A helical surface that mixes hydrophobic side chains with acidic ones poses a double problem: a binder must cover the nonpolar groups while leaving each nearby carboxylate either water or a polar partner. The target here, an HPt domain-containing protein from Pseudomonadota, presented such a surface to a nanobody. Binding was never measured; all structures and outcomes came from computational prediction.

Target sequence: MIDWKRVEELRTEIGSDGFAEVADMFLEEAEVAVLALTNATRADEVEAQLHSLKGSALNLGLTDLAGICQAGERLAAAGSSIDPTGIATIYQASRARLLAGIATGSAA

Starting nanobody: DVQLVESGGGLVQPGGSLRLSCAASESIFRFNTMAWYRQGPGEQRELVAVIFLSGRAHYADSVKGRFTISRDNAKNMVYLLMSNLRPEDTAVYYCNRFMGEPWGQGTQVTVSS

Co-folded model of the target and the binder:
Amino acid sequence: MIDWKRVEELRTEIGSDGFAEVADMFLEEAEVAVLALTNATRADEVEAQLHSLKGSALNLGLTDLAGICQAGERLAAAGSSIDPTGIATIYQASRARLLAGIATGSAA
Amino acid sequence: DVQLVESGGGLVQPGGSLRLSCAASESIFRFNTMAWYRQGPGEQRELVAVIFLSGRAHYADSVKGRFTISRDNAKNMVYLLMSNLRPEDTAVYYCNRFMGEPWGQGTQVTVSS
């Protein structure tokens, strides 16, 4: 699920000309965090990467991703295991939907 | 319990330079995209520059080519080097995580002609 109102708030904050570039920068950071999660072995690293990924997700309106990251952040803080594969799956689905929506919102 | 401290502002002539600094708590800074904003008298706060963990930066069109944002991850610091300052750059400057809250007190930059 994408919070398109939040996407519009981001677009307004950045300006129409810079929005796609900034969205790409957030997606790049999110992808780095997802990859780091699949390789992470330390709980403090997992918690930090989930915090970063949640931040990027909230900025882009990726509410499903932000929610699973927040739940995972709490689990990591408690010393519990998290599901990196589930997070990566939601990230890829969210990324695809966001990019499709941005492309549709661009001029024909 | 101070989370954000902006400094380095002052009075400068048009064409001058200033370097702003932001000390952020680890909880605000660590693994977050950071930004500088500014608010002129009677205006809404506007984005000036964004610095990502990768080191990639985005600038508002009004400051592109004149301002440089940077970060020091070891010290939890964000910087804004402002060059070729113009009267329209006069504002209180704030740093924060991108689109975050709460705000610090900011640092006043005044460019007088």

Residues are numbered sequentially along each chain, without an antibody numbering scheme. Every mutation was made in the nanobody, on the best design so far, called the current lead.

## Design 1: F52P and L53F

In the binder's CDR2, Phe52 lay against target Met25, Phe26 and Glu29, while Leu53 touched Glu29 and shared a backbone hydrogen bond with it. Relative to the starting nanobody, F52P with L53F made the predicted interaction far weaker. No reliable binding arrangement emerged. Proline may have removed needed surface or distorted the loop, but its effect could not be separated from that of L53F.

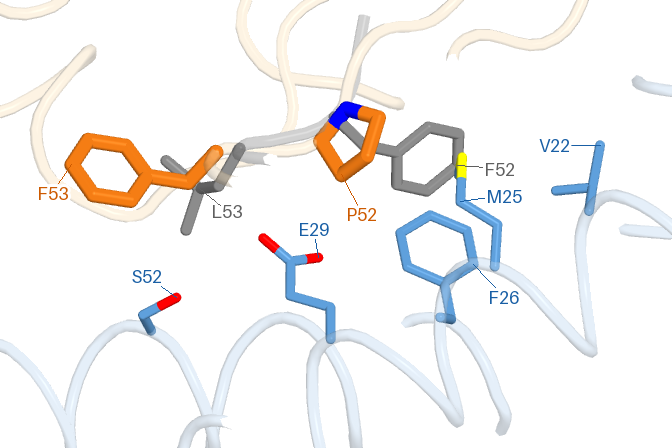
F52P and L53F, with old side chains in gray, new ones in orange, and target residues including Met25, Phe26 and Glu29 in blue. These views use one predicted model apiece and draw its polar contacts as dashes; some don't hold up in repeat predictions, and the text doesn't count them.

## Design 2: R30Y and H58F

Arg30 in CDR1 only grazed target Ala48 and His51, and His58 in CDR2 rested on target Ile14 and Val22. With the start as the baseline, R30Y and H58F raised predicted affinity, and this design became the current lead. Tyr30 met target His51 through packing and a backbone hydrogen bond, while Phe58 added target Gly18 and Met25 to the histidine's contacts. Either ring may have helped by burying more surface.

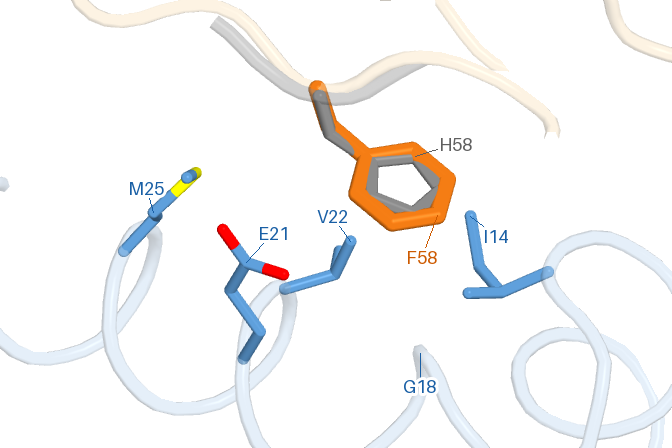
H58F beside target Ile14, Gly18, Val22 and Met25.

## Design 3: Y30V and F52I

The binder's Tyr30 engaged target His51, and its Phe52 covered target Met25, Phe26 and Glu29. The change to Val30 and Ile52 hurt modelled binding. Val30 found no lasting partner, and Ile52 missed Phe26. Binder residues 53 and 54 also lost contacts with Glu29, and Phe98 left target Asn59, suggesting that the smaller side chains disturbed the wider fit.

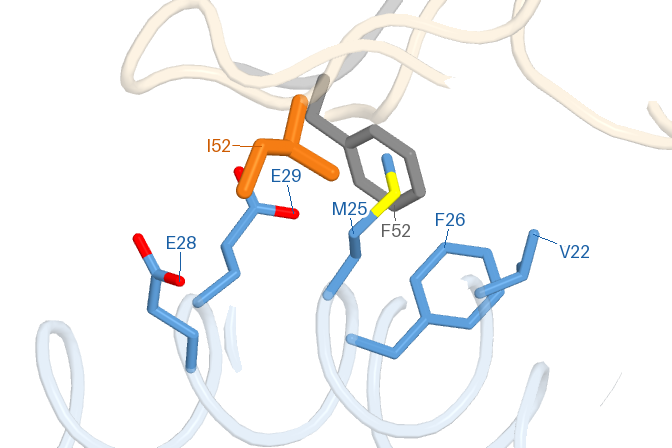
F52I near target Met25, Phe26 and Glu29.

## Design 4: T33P and F98L

Thr33 in CDR1 touched target Phe26, while Phe98 in CDR3 spanned target Leu10, Glu13, Ile14, Phe26 and Asn59. With T33P and F98L, recognition was predicted to continue about unaltered, and the current lead was retained. Both new residues touched only Phe26. The contacts did not explain why so much lost packing cost so little.

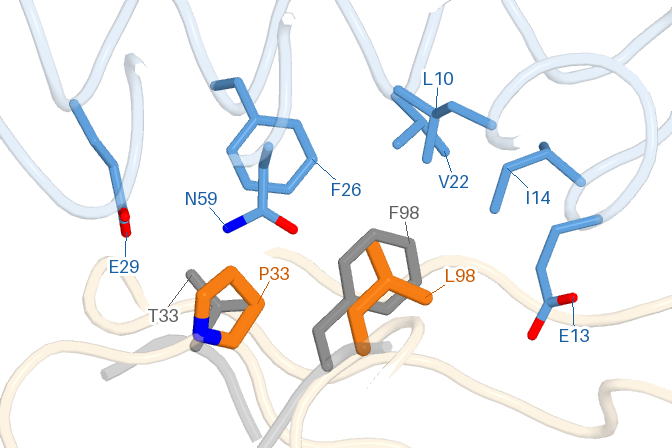
F98L and T33P with target Leu10, Glu13, Ile14, Phe26 and Asn59.

## Design 5: F52R and F58A

The binder's Phe52 and Phe58 shared target Met25, the former also reaching Phe26 and Glu29, the latter Ile14, Gly18 and Val22. In the F52R and F58A variant, the computed association was far weaker than in the current lead. The nanobody could not be placed with confidence. Replacing one ring with a charge and the other with a methyl group probably dismantled much of the hydrophobic contact.

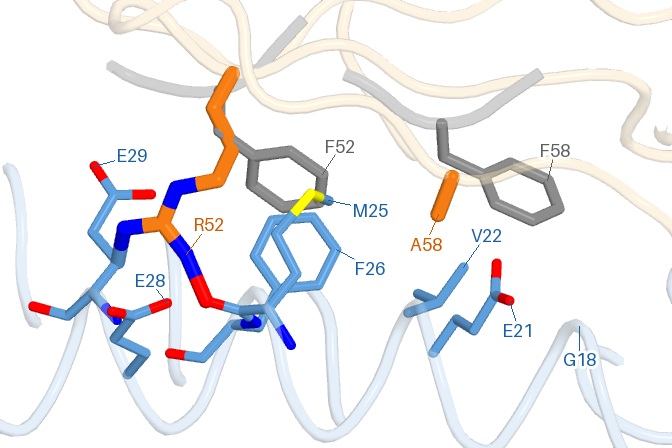
F58A and F52R facing target Gly18, Val22, Met25 and Phe26.

## Design 6: F31H and F58Y

Phe31 in CDR1 sat on target Ala48 and Ser52, and Phe58 on target Ile14, Gly18, Val22 and Met25. Relative to the current lead, F31H with F58Y made the predicted interaction neither clearly stronger nor weaker, and the pair was not adopted. Both replacements preserved those contacts, and Tyr58 also reached target Glu21. These positions apparently tolerated more polar rings of similar size.

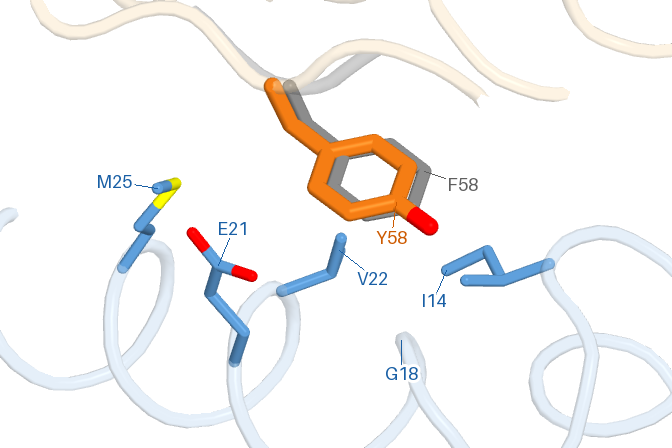
F58Y among target Ile14, Gly18, Glu21, Val22 and Met25.

## Design 7: Y30F and T33L

Within CDR1, Tyr30 leaned on target His51 and made a backbone hydrogen bond with it, while Thr33 touched target Phe26. Against the current lead, Y30F and T33L lowered predicted affinity. Both positions still touched their partners, but the hydrogen bond disappeared. That loss, or crowding by the larger Leu33, could have been responsible.

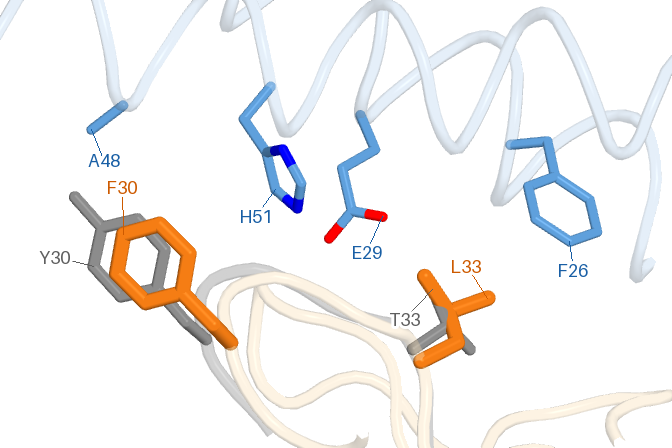
Y30F and T33L with target Phe26, Glu29, Ala48 and His51.

## Design 8: L53P and S54R

Leu53 and Ser54 in CDR2 each had a backbone hydrogen bond with target Glu29, and Leu53 also lay against it. The L53P and S54R change helped modelled binding, giving a new current lead. Pro53 retained only the packing, and the binder's Phe98 lost target Asn59. Arg54, however, kept its backbone bond, formed a salt bridge with Glu29, and pressed against both Glu29 and target Val32. The charge pairing was a plausible source of the gain, although proline may also have stiffened the loop.

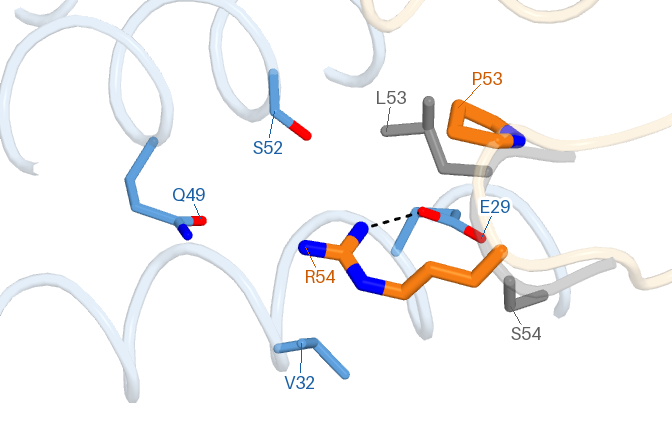
S54R and L53P beside target Glu29 and Val32.

## Design 9: F31W and F58D

The binder's Phe31 contacted target Ala48 and Ser52, and its Phe58 now covered target Ile14, Gly18, Glu21, Val22 and Met25. With F31W and F58D, recognition was expected to deteriorate sharply. No trustworthy complex was obtained. An aspartate would probably be costly to bury on nonpolar surface beside Glu21, though the bulk of Trp31 may have contributed.

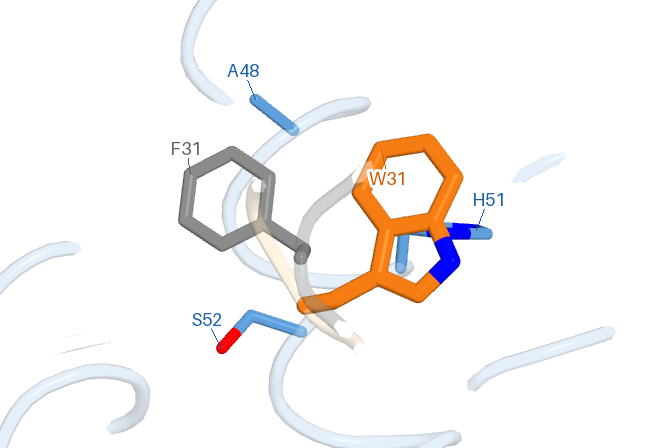
F31W laid onto the earlier design's pose, near target Ala48, His51 and Ser52.

## Design 10: Y30H and F58L

Tyr30 of the binder engaged target His51, while Phe58 occupied the target patch running from Ile14 to Met25. In the Y30H and F58L variant, predicted binding was far weaker than in the current lead. His30 kept the backbone hydrogen bond without the packing, Leu58 lost target Ile14 and Gly18, and Arg54 lost its backbone bond with target Glu29. Hydrophobicity without a ring's reach may have been insufficient at position 58.

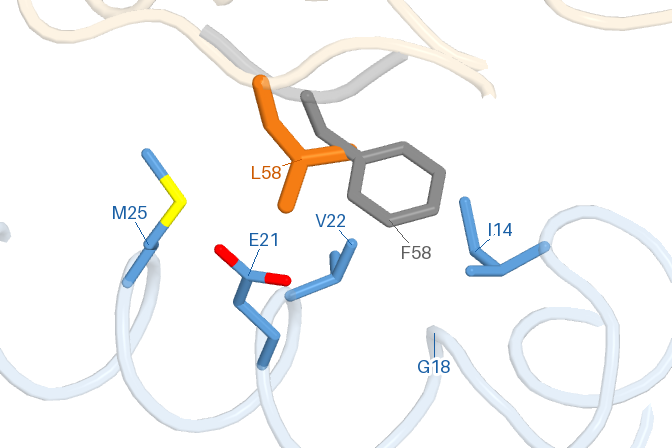
F58L with target Ile14, Gly18, Glu21, Val22 and Met25.

## Design 11: F52Y and R56Y

In CDR2, Phe52 touched target Met25, Phe26 and Glu29, while Arg56 lay along Met25 and formed salt bridges with target Asp24 and Glu28. Relative to the current lead, F52Y with R56Y made the computed interaction far weaker. The binding geometry was left uncertain. A neutral Tyr56 could not replace the salt bridges, and the hydroxyl of Tyr52 may have been hard to accommodate.

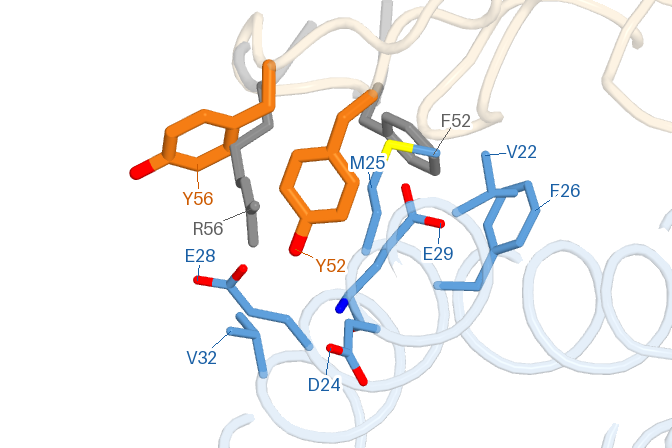
F52Y and R56Y opposite target Asp24, Met25, Phe26 and Glu28.

## Design 12: P53G and F58Y

The binder's Pro53 rested on target Glu29, and its Phe58 on the patch around target Val22. With the current lead as the baseline, P53G and F58Y left predicted affinity about level, and neither was carried forward. Tyr58 reproduced the phenylalanine's contacts, and Gly53 traded packing for a backbone hydrogen bond with Glu29. Elsewhere, Arg54 gained a hydrogen bond to target Ser52 while Tyr30 lost its packing against target His51, so gains and losses may have cancelled.

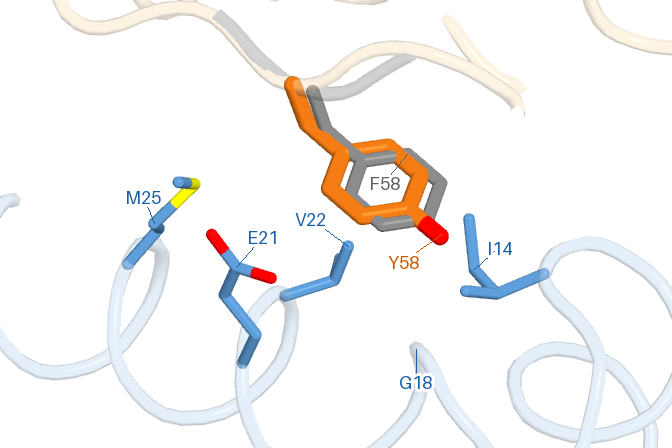
F58Y against target Ile14, Gly18, Glu21, Val22 and Met25.

## Design 13: F58T and F98S

The binder's Phe58 and Phe98 both touched target Ile14, the first extending toward Met25 and the second to Leu10, Glu13 and Phe26. The F58T and F98S change severely hurt modelled binding. No dependable placement was found, probably because two small polar side chains could not cover the nonpolar surface that the rings had buried.

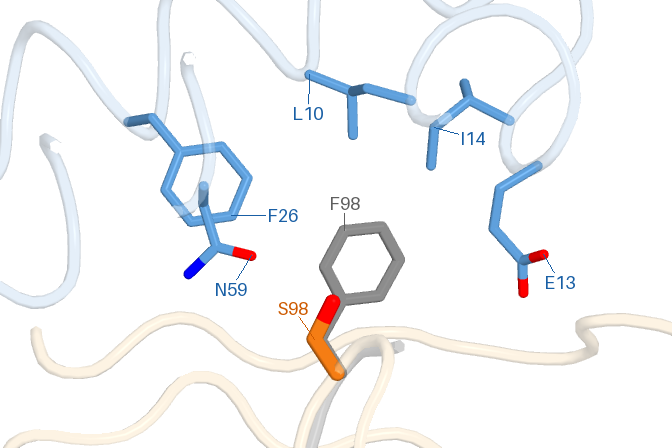
F98S laid onto the earlier design's pose, near target Leu10, Glu13, Ile14 and Phe26.

## Design 14: T33P and F98L

This pair was now made in a nanobody carrying Pro53 and Arg54. Its Thr33 touched target Phe26, and its Phe98 touched target Leu10, Glu13, Ile14 and Phe26. With T33P and F98L, recognition was predicted to improve, and the design became the current lead.

Pro33 stayed on Phe26, and Leu98 held both Ile14 and Phe26. The binder's framework residue Tyr37 also reached target Glu13, and its Phe52 reached target Val22, suggesting that the nanobody had settled differently. The same mutations had been neutral in design 4, so their value appeared to depend on the CDR2 sequence that accompanied them.

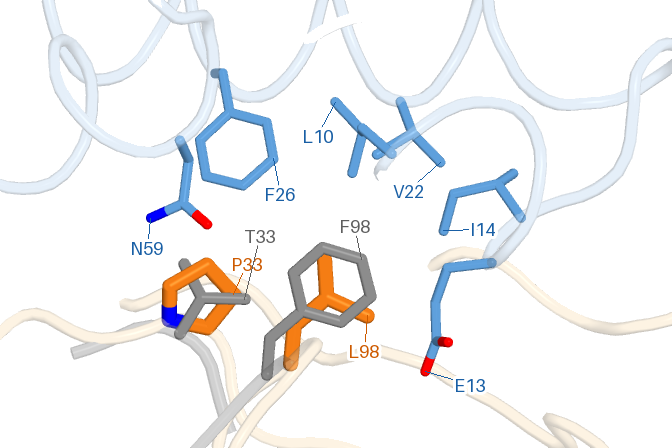
F98L and T33P near target Glu13, Ile14, Val22 and Phe26.

## Design 15: R54V and L98V

The binder's Arg54 paired with target Glu29 and touched Val32, while its Leu98 bridged target Ile14 and Phe26. In the R54V and L98V variant, the computed association was weaker than in the current lead. Val54 merely touched Glu29, and both Val98 and Phe58 lost Ile14. A new backbone hydrogen bond between binder Met99 and target Glu13 apparently could not offset the shorter reach and missing charge.

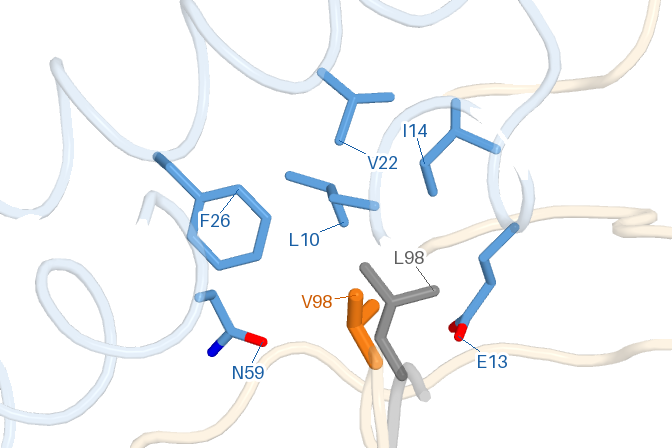
L98V beside target Leu10, Glu13, Ile14 and Phe26.

## Design 16: F31G and R56D

Phe31 of the binder covered target Ala48, His51 and Ser52, and Arg56 formed salt bridges with target Asp24 and Glu28. Relative to the current lead, F31G with R56D made the predicted interaction weaker. Gly31 only brushed His51. Asp56 still touched target Met25 but placed a negative charge near Glu28, so both lost packing and charge reversal probably contributed.

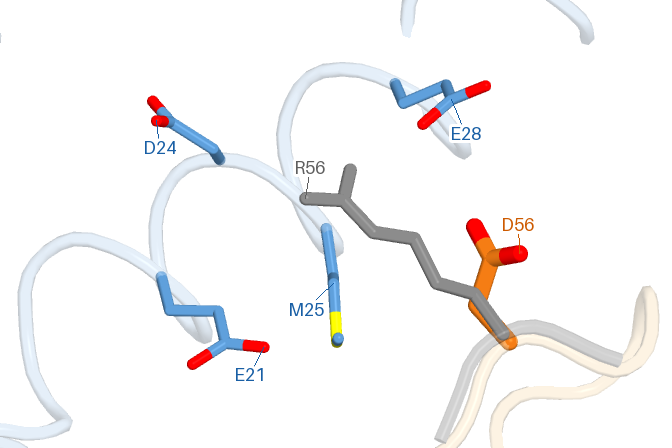
R56D with target Glu21, Asp24, Met25 and Glu28.

## Design 17: P33I and F52I

The binder's Pro33 and Phe52 shared target Phe26, and Phe52 also met target Val22, Met25 and Glu29. Against the current lead, P33I and F52I greatly lowered predicted affinity. Ile33 kept its contact, but Ile52 lost Val22 and Phe26, and CDR3 residues 98 and 99 lost target Ile14 and Glu13, respectively. As in design 3, a branched side chain seemed a poor substitute for the flat ring.

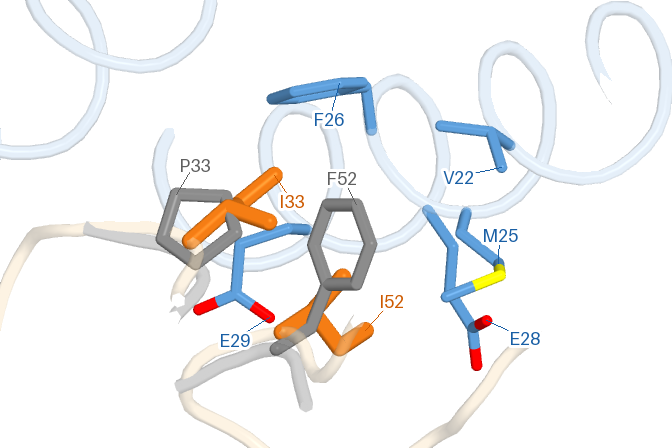
F52I and P33I facing target Val22, Met25, Phe26 and Glu29.

## Design 18: F58W and M99T

The binder's Phe58 spanned the patch from target Ile14 to Met25, while Met99 in CDR3 stretched across target Arg6, Glu9, Leu10 and Glu13. The F58W and M99T change hurt modelled binding. Trp58 kept the same partners, whereas Thr99 hydrogen-bonded to Arg6 and touched Glu13 but lost Glu9 and Leu10. The shorter threonine was a likely cause, although a strained fit of tryptophan could not be excluded.

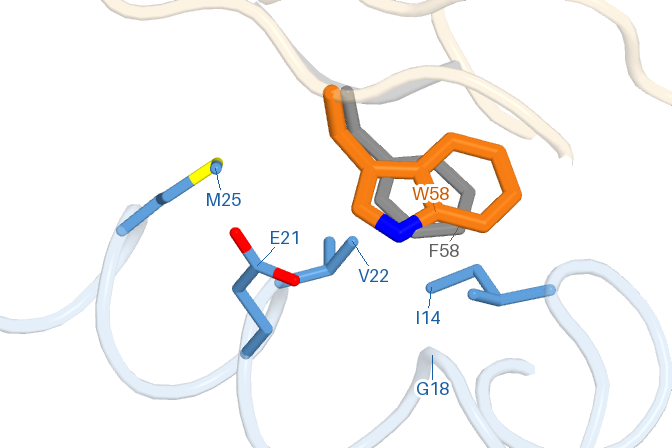
F58W among target Ile14, Gly18, Glu21, Val22 and Met25.

## Design 19: A57E and F58Q

In CDR2, Ala57 scarcely reached target Met25, while Phe58 covered target Ile14, Gly18, Glu21, Val22 and Met25. In the A57E and F58Q variant, predicted binding was far weaker than in the current lead. Glu57 remained peripheral, and Gln58 lost Ile14 and Gly18, as Leu58 had. The missing ring probably mattered, and the extra negative charge may have been unfavorable near an acidic surface.

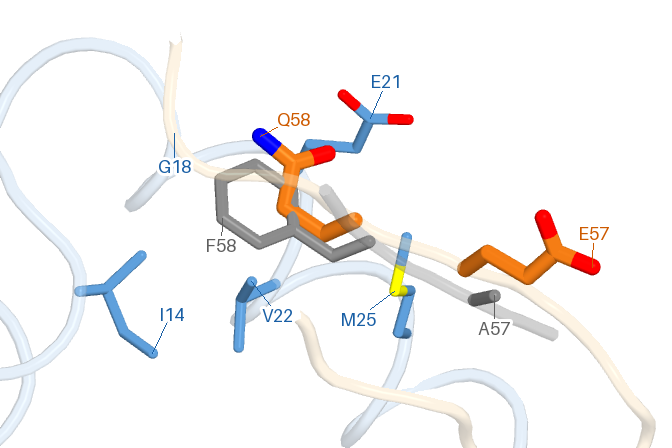
F58Q and A57E near target Ile14, Gly18, Glu21 and Met25.

## What the predictions favored

Design 14 was the best overall, with far stronger predicted binding than the start. It carried R30Y, T33P, L53P, S54R, H58F and F98L.

Final sequence: DVQLVESGGGLVQPGGSLRLSCAASESIFYFNPMAWYRQGPGEQRELVAVIFPRGRAFYADSVKGRFTISRDNAKNMVYLLMSNLRPEDTAVYYCNRLMGEPWGQGTQVTVSS

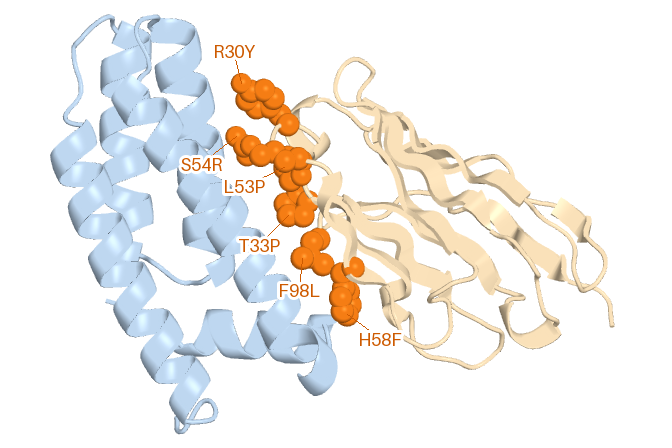
The whole final complex, with the target in pale blue, the binder in pale orange and side chains that differ from the start as orange spheres.

Because the mutations came in pairs, preferences at single positions remained inferences. The predictions favored a hydrophobic center built on two CDR2 rings: Phe52 over target Val22, Met25 and Phe26, and phenylalanine or tyrosine at position 58, reaching target Ile14 and Gly18. The binder's Pro33 and Leu98 complemented this center once Pro53 and Arg54 were present. At the edges, the favored binder had rings at positions 30 and 31 near target His51, and the long Met99 along the helix bearing target Leu10.

Around that center, the predictions favored positive charge, with binder Arg54 meeting target Glu29 and binder Arg56 meeting target Asp24 and Glu28. They disfavored designs that replaced Phe52, put a nonaromatic residue at position 58, placed leucine or isoleucine at 33, shortened Arg54 or Met99, or brought new carboxylates from CDR2 toward this acidic face.